# Side-chain changes in a minibinder against Mytilus cysteamine dioxygenase

The starting design was a 67-residue minibinder modelled against cysteamine dioxygenase from Mytilus.

Target sequence: MVSNIQKVAQTAYRLFSRICGNSDVLLSSQNVGLLTSMMNNIKDKDVNFDMSKISLESETPVSYIDIYEDPVMTMAIFIIRDGCKIPLHDHPGMYGFCKVIHGSARMKSFSDPQNFNGNPPENIASKIRPYLRHSIKPVVLEEESIISSEDNCCVVTPNHGSYHELIAVNGPVAFLDILAPSYDHSTGARICQYYEEIKGQTEQIKHLGKPLIWFTPISQPSDFWCDPEEYEGPSVVDALNEIVK

Starting binder: QSFWRYIRMFPYPFVNVTVEVEETDDRLTTLVTFKYKGYRYRRFFYFKDEEDSLELLEFKEIIEKLN

Computed backbone of the complex, before any changes:
């Protein structure tokens, strides 16, 4: 009997294998909807997740349960401890499917502005060291909301919501995450970059009716990292071996 | 090649990392420290500051086994 999480993994892998290695190919809205509806049905039981088994004595702000990872996709559970966050970061050219399975998070997401080619204002650029000014980028706010296990899966696409942060609210939060294609820090082809907003614009610039916000890359914040925890749910490796045959 | 691509090349994207930057007249020294699989990695990047870009002059890595 193939479990619910194994069915999700098989479907996701088939969809993402077809686009892996070609950033110009996008999933159809129908296929995004299919995977979204399957993710919406995932509960903590489907991945054998029990918050009480997560060590809360650790100083680690975030725990990471690796379910499956190869270049096609990453499937993992992230656990953000109370009072902690996953800081503002990006998903360059990636899809992300995020289903909360325990607790709640405040999510704030941003996108690249469509067809914007302007430079940052001088009063913004002057706040940044010259060798980093080329890395300043504009974004627009897409959404800010509280998400819980009662909400539908949140979706990031290469064209929408590529930057976000998640803050645990009212206790710890856990969410199942599917990322595709996977980050590739080893070659640098797809890195997870952290950002902060450059404040102090003298006049608010708008693009297509939305205020522009200026981001600068930053180093990974010193108060954020992830430590591993063991996955005790149905084997995704086994399920994916069944479809390769 | 951006500064960020150099200093973010890790074997695991969520390592506990610290980054220290020290600037002189025309040089930028960056120390990246992280732990991975029982070892401490210290990576030294020596850049020359070229107007509005950086040139990597030297890279040095020290790897220490942890107890």
């Amino acid at each position: 009997m193939v479990s619910n999480i194994q069915k999700v993994a098989q479907t996701a892998y088939r969809l993402f294998s077809r686009i892996c290695g070609n950033s110009d190919v996008l999933l159809s809205s129908q296929n995004v909807g299919l995977l979204t509806s399957m993710m919406n049905n995932i509960k903590d039981k489907d991945v054998n997740f029990d918050m009480s088994k997560i060590s809360l004595e650790s100083e680690t702000p975030v725990s990471y349960i690796d379910i499956y990872e190869d270049p096609v996709m990453t499937m993992a559970i992230f656990i953000i401890r109370d009072g902690c966050k996953i800081p503002l970061h990006d998903h360059p050219g990636m899809y992300g499917f995020c289903k909360v399975i325990h607790g709640s998070a405040r999510m704030k997401s941003f996108s690249d502005p469509q067809n914007f080619n302007g430079n940052p204002p001088e009063n913004i650029a002057s706040k940044i060291r010259p060798y980093l000014r080329h890395s300043i980028k504009p974004v627009v706010l897409e959404e800010e909301s509280i998400i819980s296990s009662e909400d539908n899966c949140c979706v990031v696409t290469p064209n929408h919501g590529s930057y976000h942060e998640l803050i645990a609210v009212n206790g710890p939060v856990a969410f199942l995450d599917i990322l595709a294609p996977s980050y590739d820090h080893s070659t640098g082809a797809r890195i997870c970059q952290y950002y902060e907003e450059i404040k102090g614009q003298t006049e608010q610039i708008k693009h297509l009716g939305k205020p522009l916000i200026w981001f600068t890359p930053i180093s990974q914040p010193s108060d954020f990292w992830c430590d591993p925890e063991e996955y005790e749910g149905p084997s995704v490796v086994d399920a994916l071996n069944e479809i390769v045959k | 090649q951006s500064f960020w691509r150099y200093i973010r090349m890790f074997p695991y994207p969520f390592v506990n990392v610290t980054v220290e930057v020290e600037e002189t007249d025309d040089r930028l020294t960056t120390l990246v420290t992280f732990k991975y699989k029982g070892y401490r990695y210290r990576r030294f990047f020596y850049f020359k500051d070229e107007e509005d870009s950086l040139e990597l002059l030297e890279f040095k890595e020290i790897i220490e086994k942890l107890n």

The binder's first helix set W4 against target L132, Q193, P217 and I218. The following loop laid F14 against target Y64, F78 and C226, and N16 against target W225. Further along, binder E23 formed a salt bridge with target R129, and binder L28 and L54 rested on target Y131.

All structures and shifts in binding here were computed, not measured. Each trial altered the best design so far, called the template, and was compared with it.

## Trial 1: N16K

Versus the template, the N16K variant was predicted to be the stronger binder by far. This loop residue lay against target W225 before and after, and lysine's longer hydrocarbon stem may cover the indole ring better. Elsewhere, binder R5 gained packing with target G188 and binder D49 with target Y131, while binder D52 lost its hold on target H134. N16K was kept.

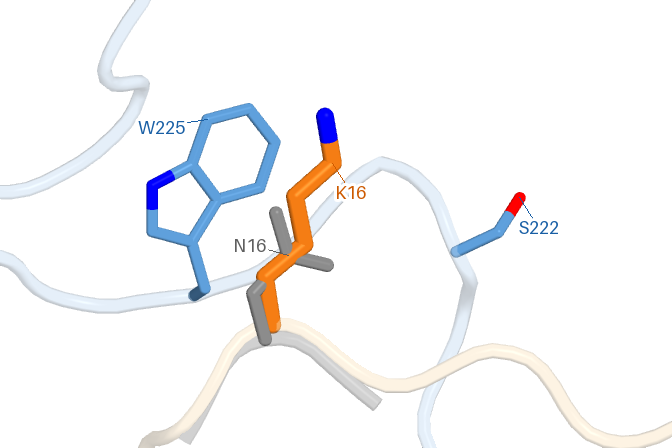
N16K beside target S222 and W225, with the old side chain gray, the new one orange and target residues blue. Dashes in these pictures mark polar contacts in a single prediction; the discussion ignores those that don't recur across predictions.

## Trial 2: Y12W and D52M

The takeaway for Y12W with D52M was that predicted binding deteriorated sharply. Both loop residues had been marginal, with binder Y12 grazing target Y64 and C226, and binder D52 grazing target P130, Y131 and H134. The variant could not be placed reliably on the target, so contacts could not explain the loss or assign it to either change. Both were dropped.

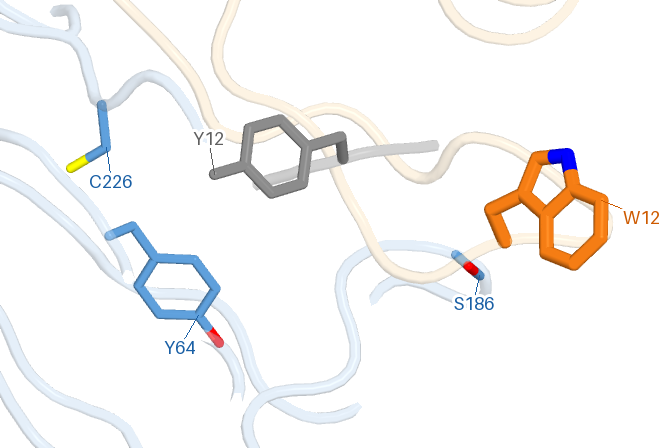
Y12W, overlaid on the template's pose, near target Y64, S186 and C226.

## Trial 3: D49K

The computed binding outcome for D49K, relative to the template, was a gain. This third-strand position leaned on target Y131 with either side chain, and binder W4 lost contact with target Q193. The contacts offered no clear cause, though an aromatic face generally suits lysine better than a carboxylate. D49K joined the template.

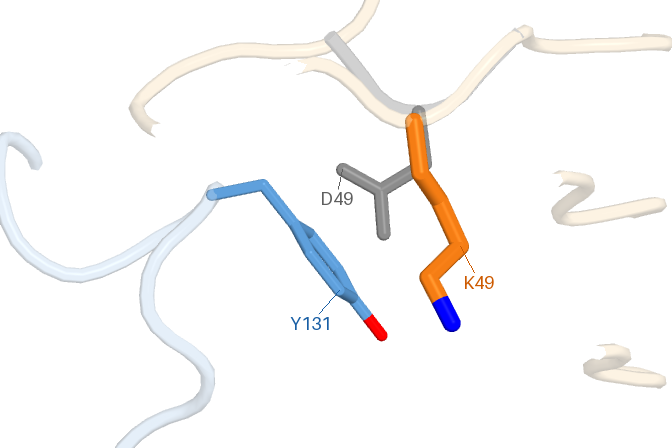
D49K next to target Y131.

## Trial 4: R5Q and E23L

Against the template, the variant with R5Q and E23L was modelled as the weaker binder. In the first helix, Q5 kept arginine's hydrogen bond to the target G188 backbone. In the first strand, L23 touched target R129 but gave up glutamate's salt bridge to it and hydrogen bond to target Y131. Those losses may have outweighed new hydrogen bonds from binder Q1 and F10, although neither change was isolated. The template stayed.

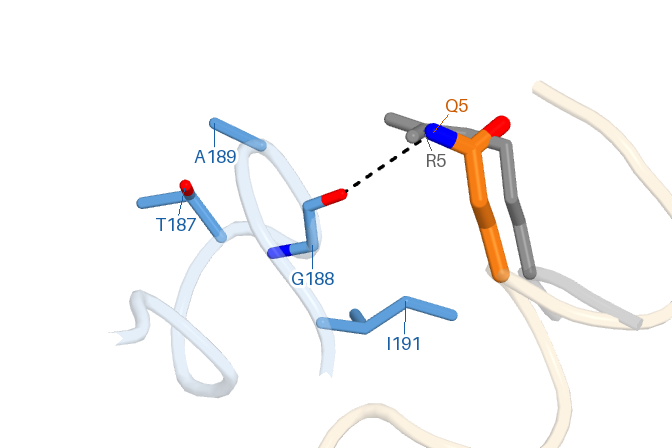
R5Q among target T187, G188, A189 and I191.

## Trial 5: R8N and V21E

For R8N with V21E, the takeaway was that modelled binding improved. Helix residue R8 had lain against target I191 and Y194 and hydrogen-bonded to C192 and Q220; the shorter N8 traded these for a hydrogen bond to target Q193. In the first strand, V21 had lacked a steady partner, whereas E21 formed a salt bridge with target R129. That charge pairing plausibly helped, but the changes could not be credited separately. Both were carried forward.

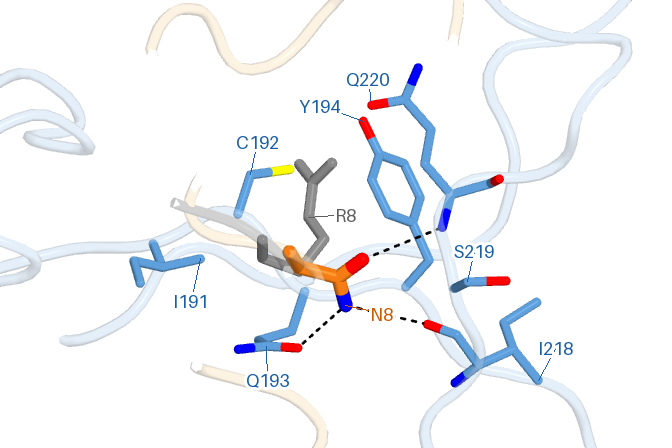
R8N with target I191, C192, Q193, Y194 and Q220.

## Trial 6: R5Q and F14P

With the template as the reference, the predicted outcome for R5Q with F14P was a gain. Binder Q5 stayed against target I191 but lacked arginine's hydrogen bond to target G188. In the loop, P14 gave up target F78 while retaining F224 and C226, including the backbone hydrogen bond to C226. Proline may have stiffened the loop in a suitable shape, though its share of the gain was unknown. Both changes were kept.

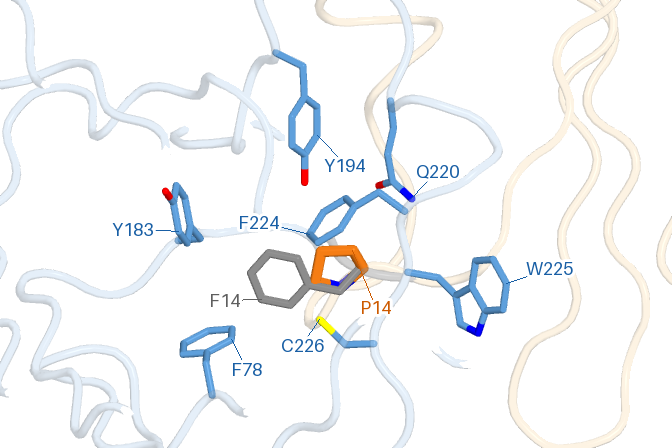
F14P near target F78, F224, W225 and C226.

## Trial 7: D52V

Versus the template, the D52V variant was expected to be an equally good binder. This loop residue hydrogen-bonded to target H134 through its backbone in both designs, which probably explained why losing the charge mattered little. D52 was retained.

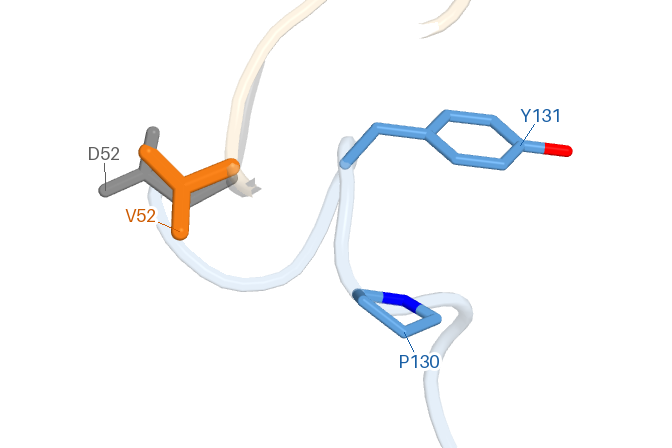
D52V beside target P130 and Y131.

## Trial 8: N8S and Y12R

The takeaway for N8S with Y12R was that computed binding held steady. Binder S8 lost asparagine's hydrogen bonds to target Q193, I218 and Q220, and its backbone bonded to target H185. Binder R12 kept tyrosine's contacts with target Y183 and H185 and added C192. The effects may have been small or may have cancelled. Neither change was adopted.

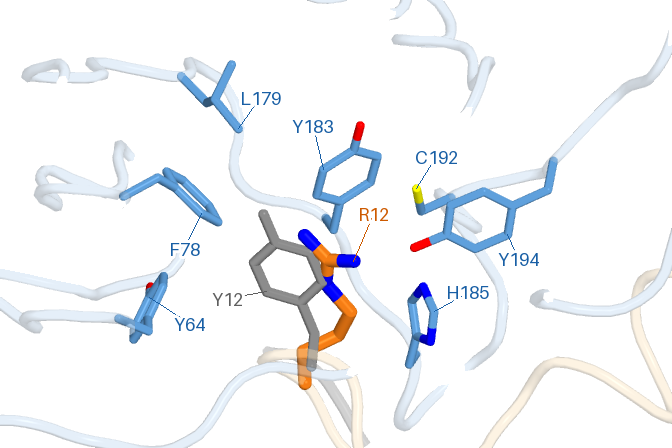
Y12R among target Y64, Y183, H185 and C192.

## Trial 9: V15F and S53V

The modelled binding outcome for V15F with S53V, set against the template, was a loss. Binder loop position 15 kept its backbone hydrogen bond to target Q220, and loop position 53 still only brushed target Y131 and H134. These contacts left the loss unexplained, and both changes were discarded.

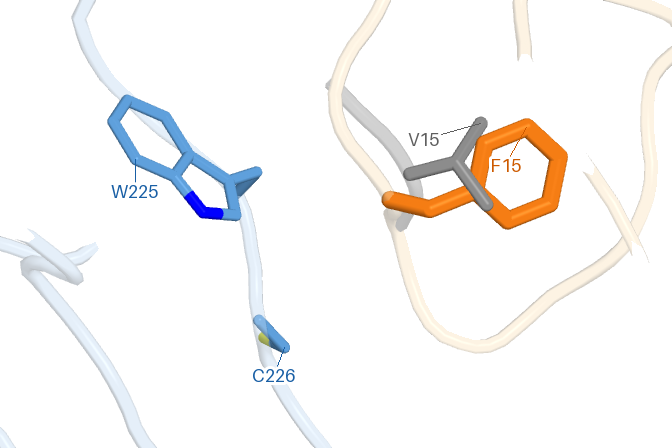
V15F near target W225 and C226.

## Trial 10: F10V

Compared with the template, the F10V variant was predicted to be the stronger binder. Loop residue F10 had rested on target Q220, whereas V10 made a backbone hydrogen bond to target H185. Binder Q5 gained a hydrogen bond to the target G188 backbone, and binder I7 and N8 met target S219. The smaller side chain may have let the helix and loop settle more snugly. F10V entered the template.

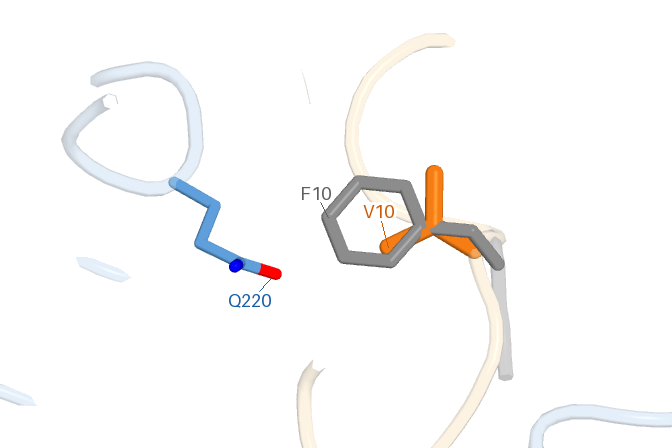
F10V beside target Q220.

## Trial 11: D52Y

For D52Y, the upshot was that predicted binding held steady. As with valine, the backbone hydrogen bond to target H134 persisted, and the aromatic ring found no new partner. The template kept D52.

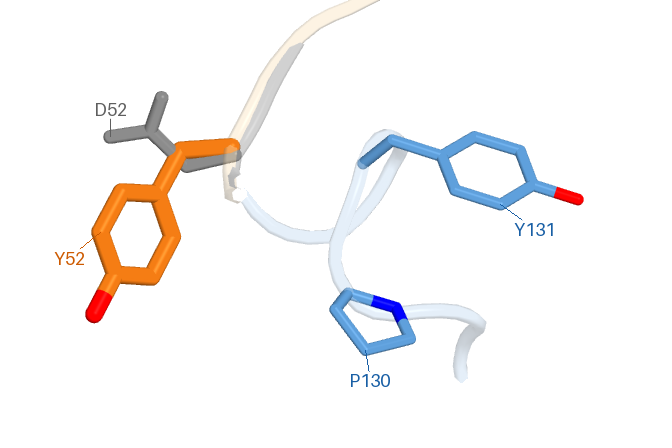
D52Y next to target P130 and Y131.

## Trial 12: K16Y

The computed outcome for K16Y, relative to the template, was a wash. Tyrosine lay against target W225 as lysine had, suggesting that this contact did not require a positive charge. K16 stayed.

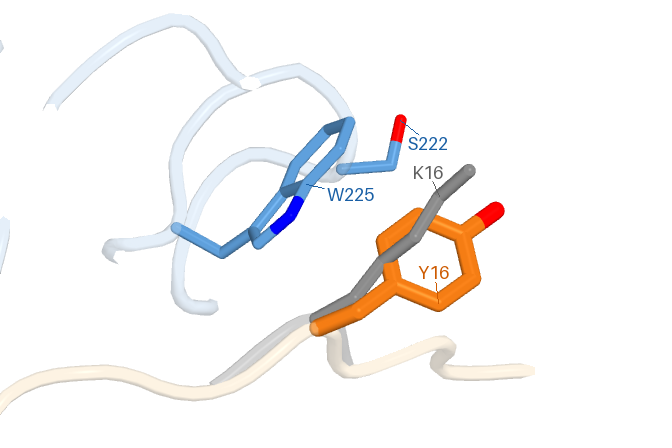
K16Y with target S222 and W225.

## Trial 13: Y12T

Versus the template, the Y12T variant was modelled as an equally good binder. The smaller threonine still reached target Y183 but no longer H185 or C192, and binder Q5 and V10 lost hydrogen bonds. New contacts, including binder M9 against target H185 and I191, may have compensated. The change was not kept.

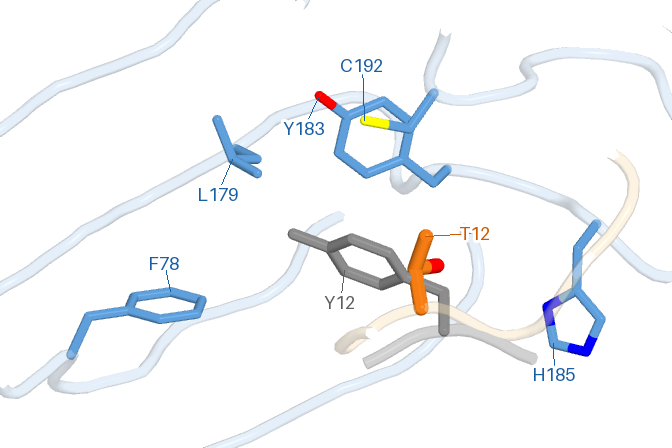
Y12T among target F78, L179, Y183, H185 and C192.

## Trial 14: S53T

The takeaway for S53T was that expected binding stayed level. Serine and threonine alike only skimmed target Y131 and H134, so the added methyl group apparently had little to engage. S53 remained.

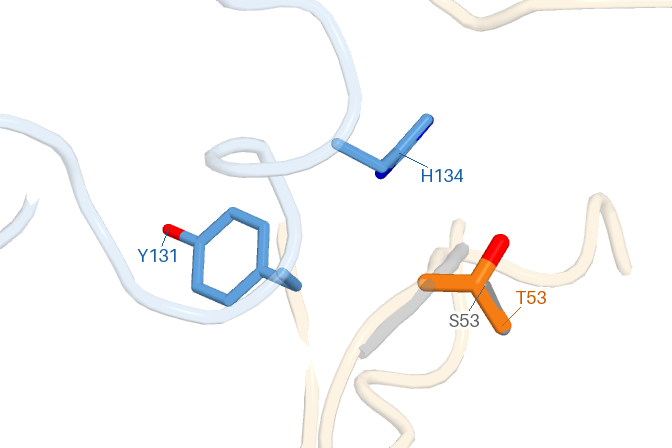
S53T near target Y131 and H134.

## Trial 15: Y12Q

Set against the template, the predicted outcome for Y12Q was a wash. Glutamine held on to target H185 but let go of Y183 and C192. Binder M9 again picked up target H185 and I191, perhaps offsetting the missing ring. The template was unchanged.

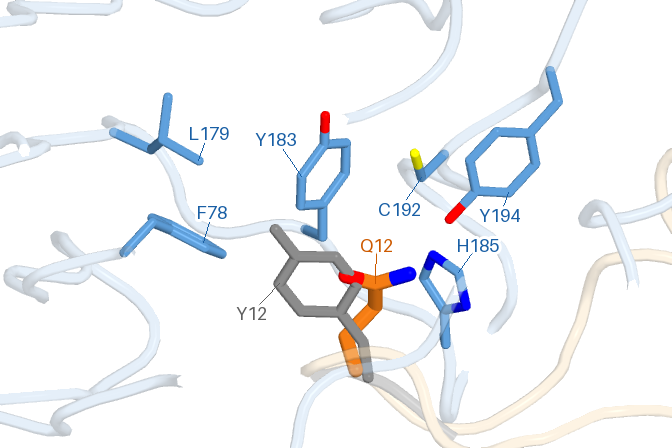
Y12Q with target Y183, H185, C192 and Y194.

## Trial 16: K16M

The K16M variant was predicted to bind about as well as the template. Methionine preserved the contact with target W225, consistent with nonpolar surface mattering more there than charge. K16 was retained.

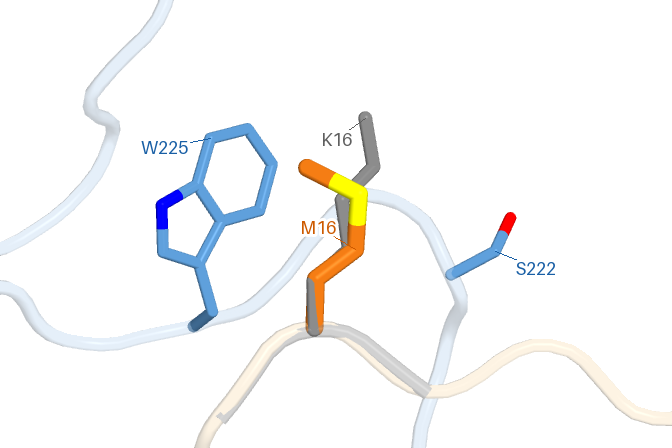
K16M beside target S222 and W225.

## The best design and what the target favors

The best design came from trial 10 and carried R5Q, R8N, F10V, F14P, N16K, V21E and D49K. It was predicted to bind far better than the start, with a confidently modelled interface.

Final binder: QSFWQYINMVPYPPVKVTVEEEETDDRLTTLVTFKYKGYRYRRFFYFKKEEDSLELLEFKEIIEKLN

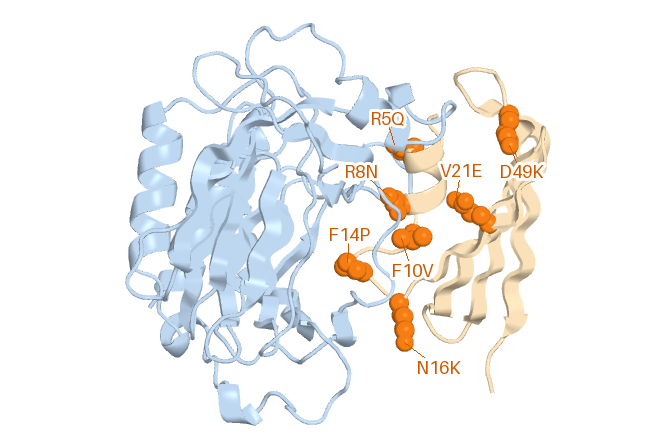
The whole final complex, with the target pale blue, the binder pale orange and side chains that differ from the start as orange spheres.

The predictions favored a sizeable side chain with nonpolar surface at binder position 16, against target W225: lysine far outdid asparagine, and tyrosine and methionine matched lysine. They also favored lysine over aspartate at 49, against target Y131, and valine over phenylalanine at 10. Glutamate at 21, facing target R129, was favored together with a hydrogen-bonding asparagine at 8, as was proline at 14 together with glutamine at 5.

Binder W4, never varied, supplied a broad nonpolar contact with target L132, P217 and I218, while the backbone at binder 14 and 15 held target C226 and Q220. Binder position 12 tolerated smaller polar residues, and 52, bonded through its backbone, tolerated valine and tyrosine.

The predictions argued against Y12W with D52M most strongly, and also against V15F with S53V and R5Q with E23L. The last pair suggested avoiding designs that leave target R129 without an acidic partner.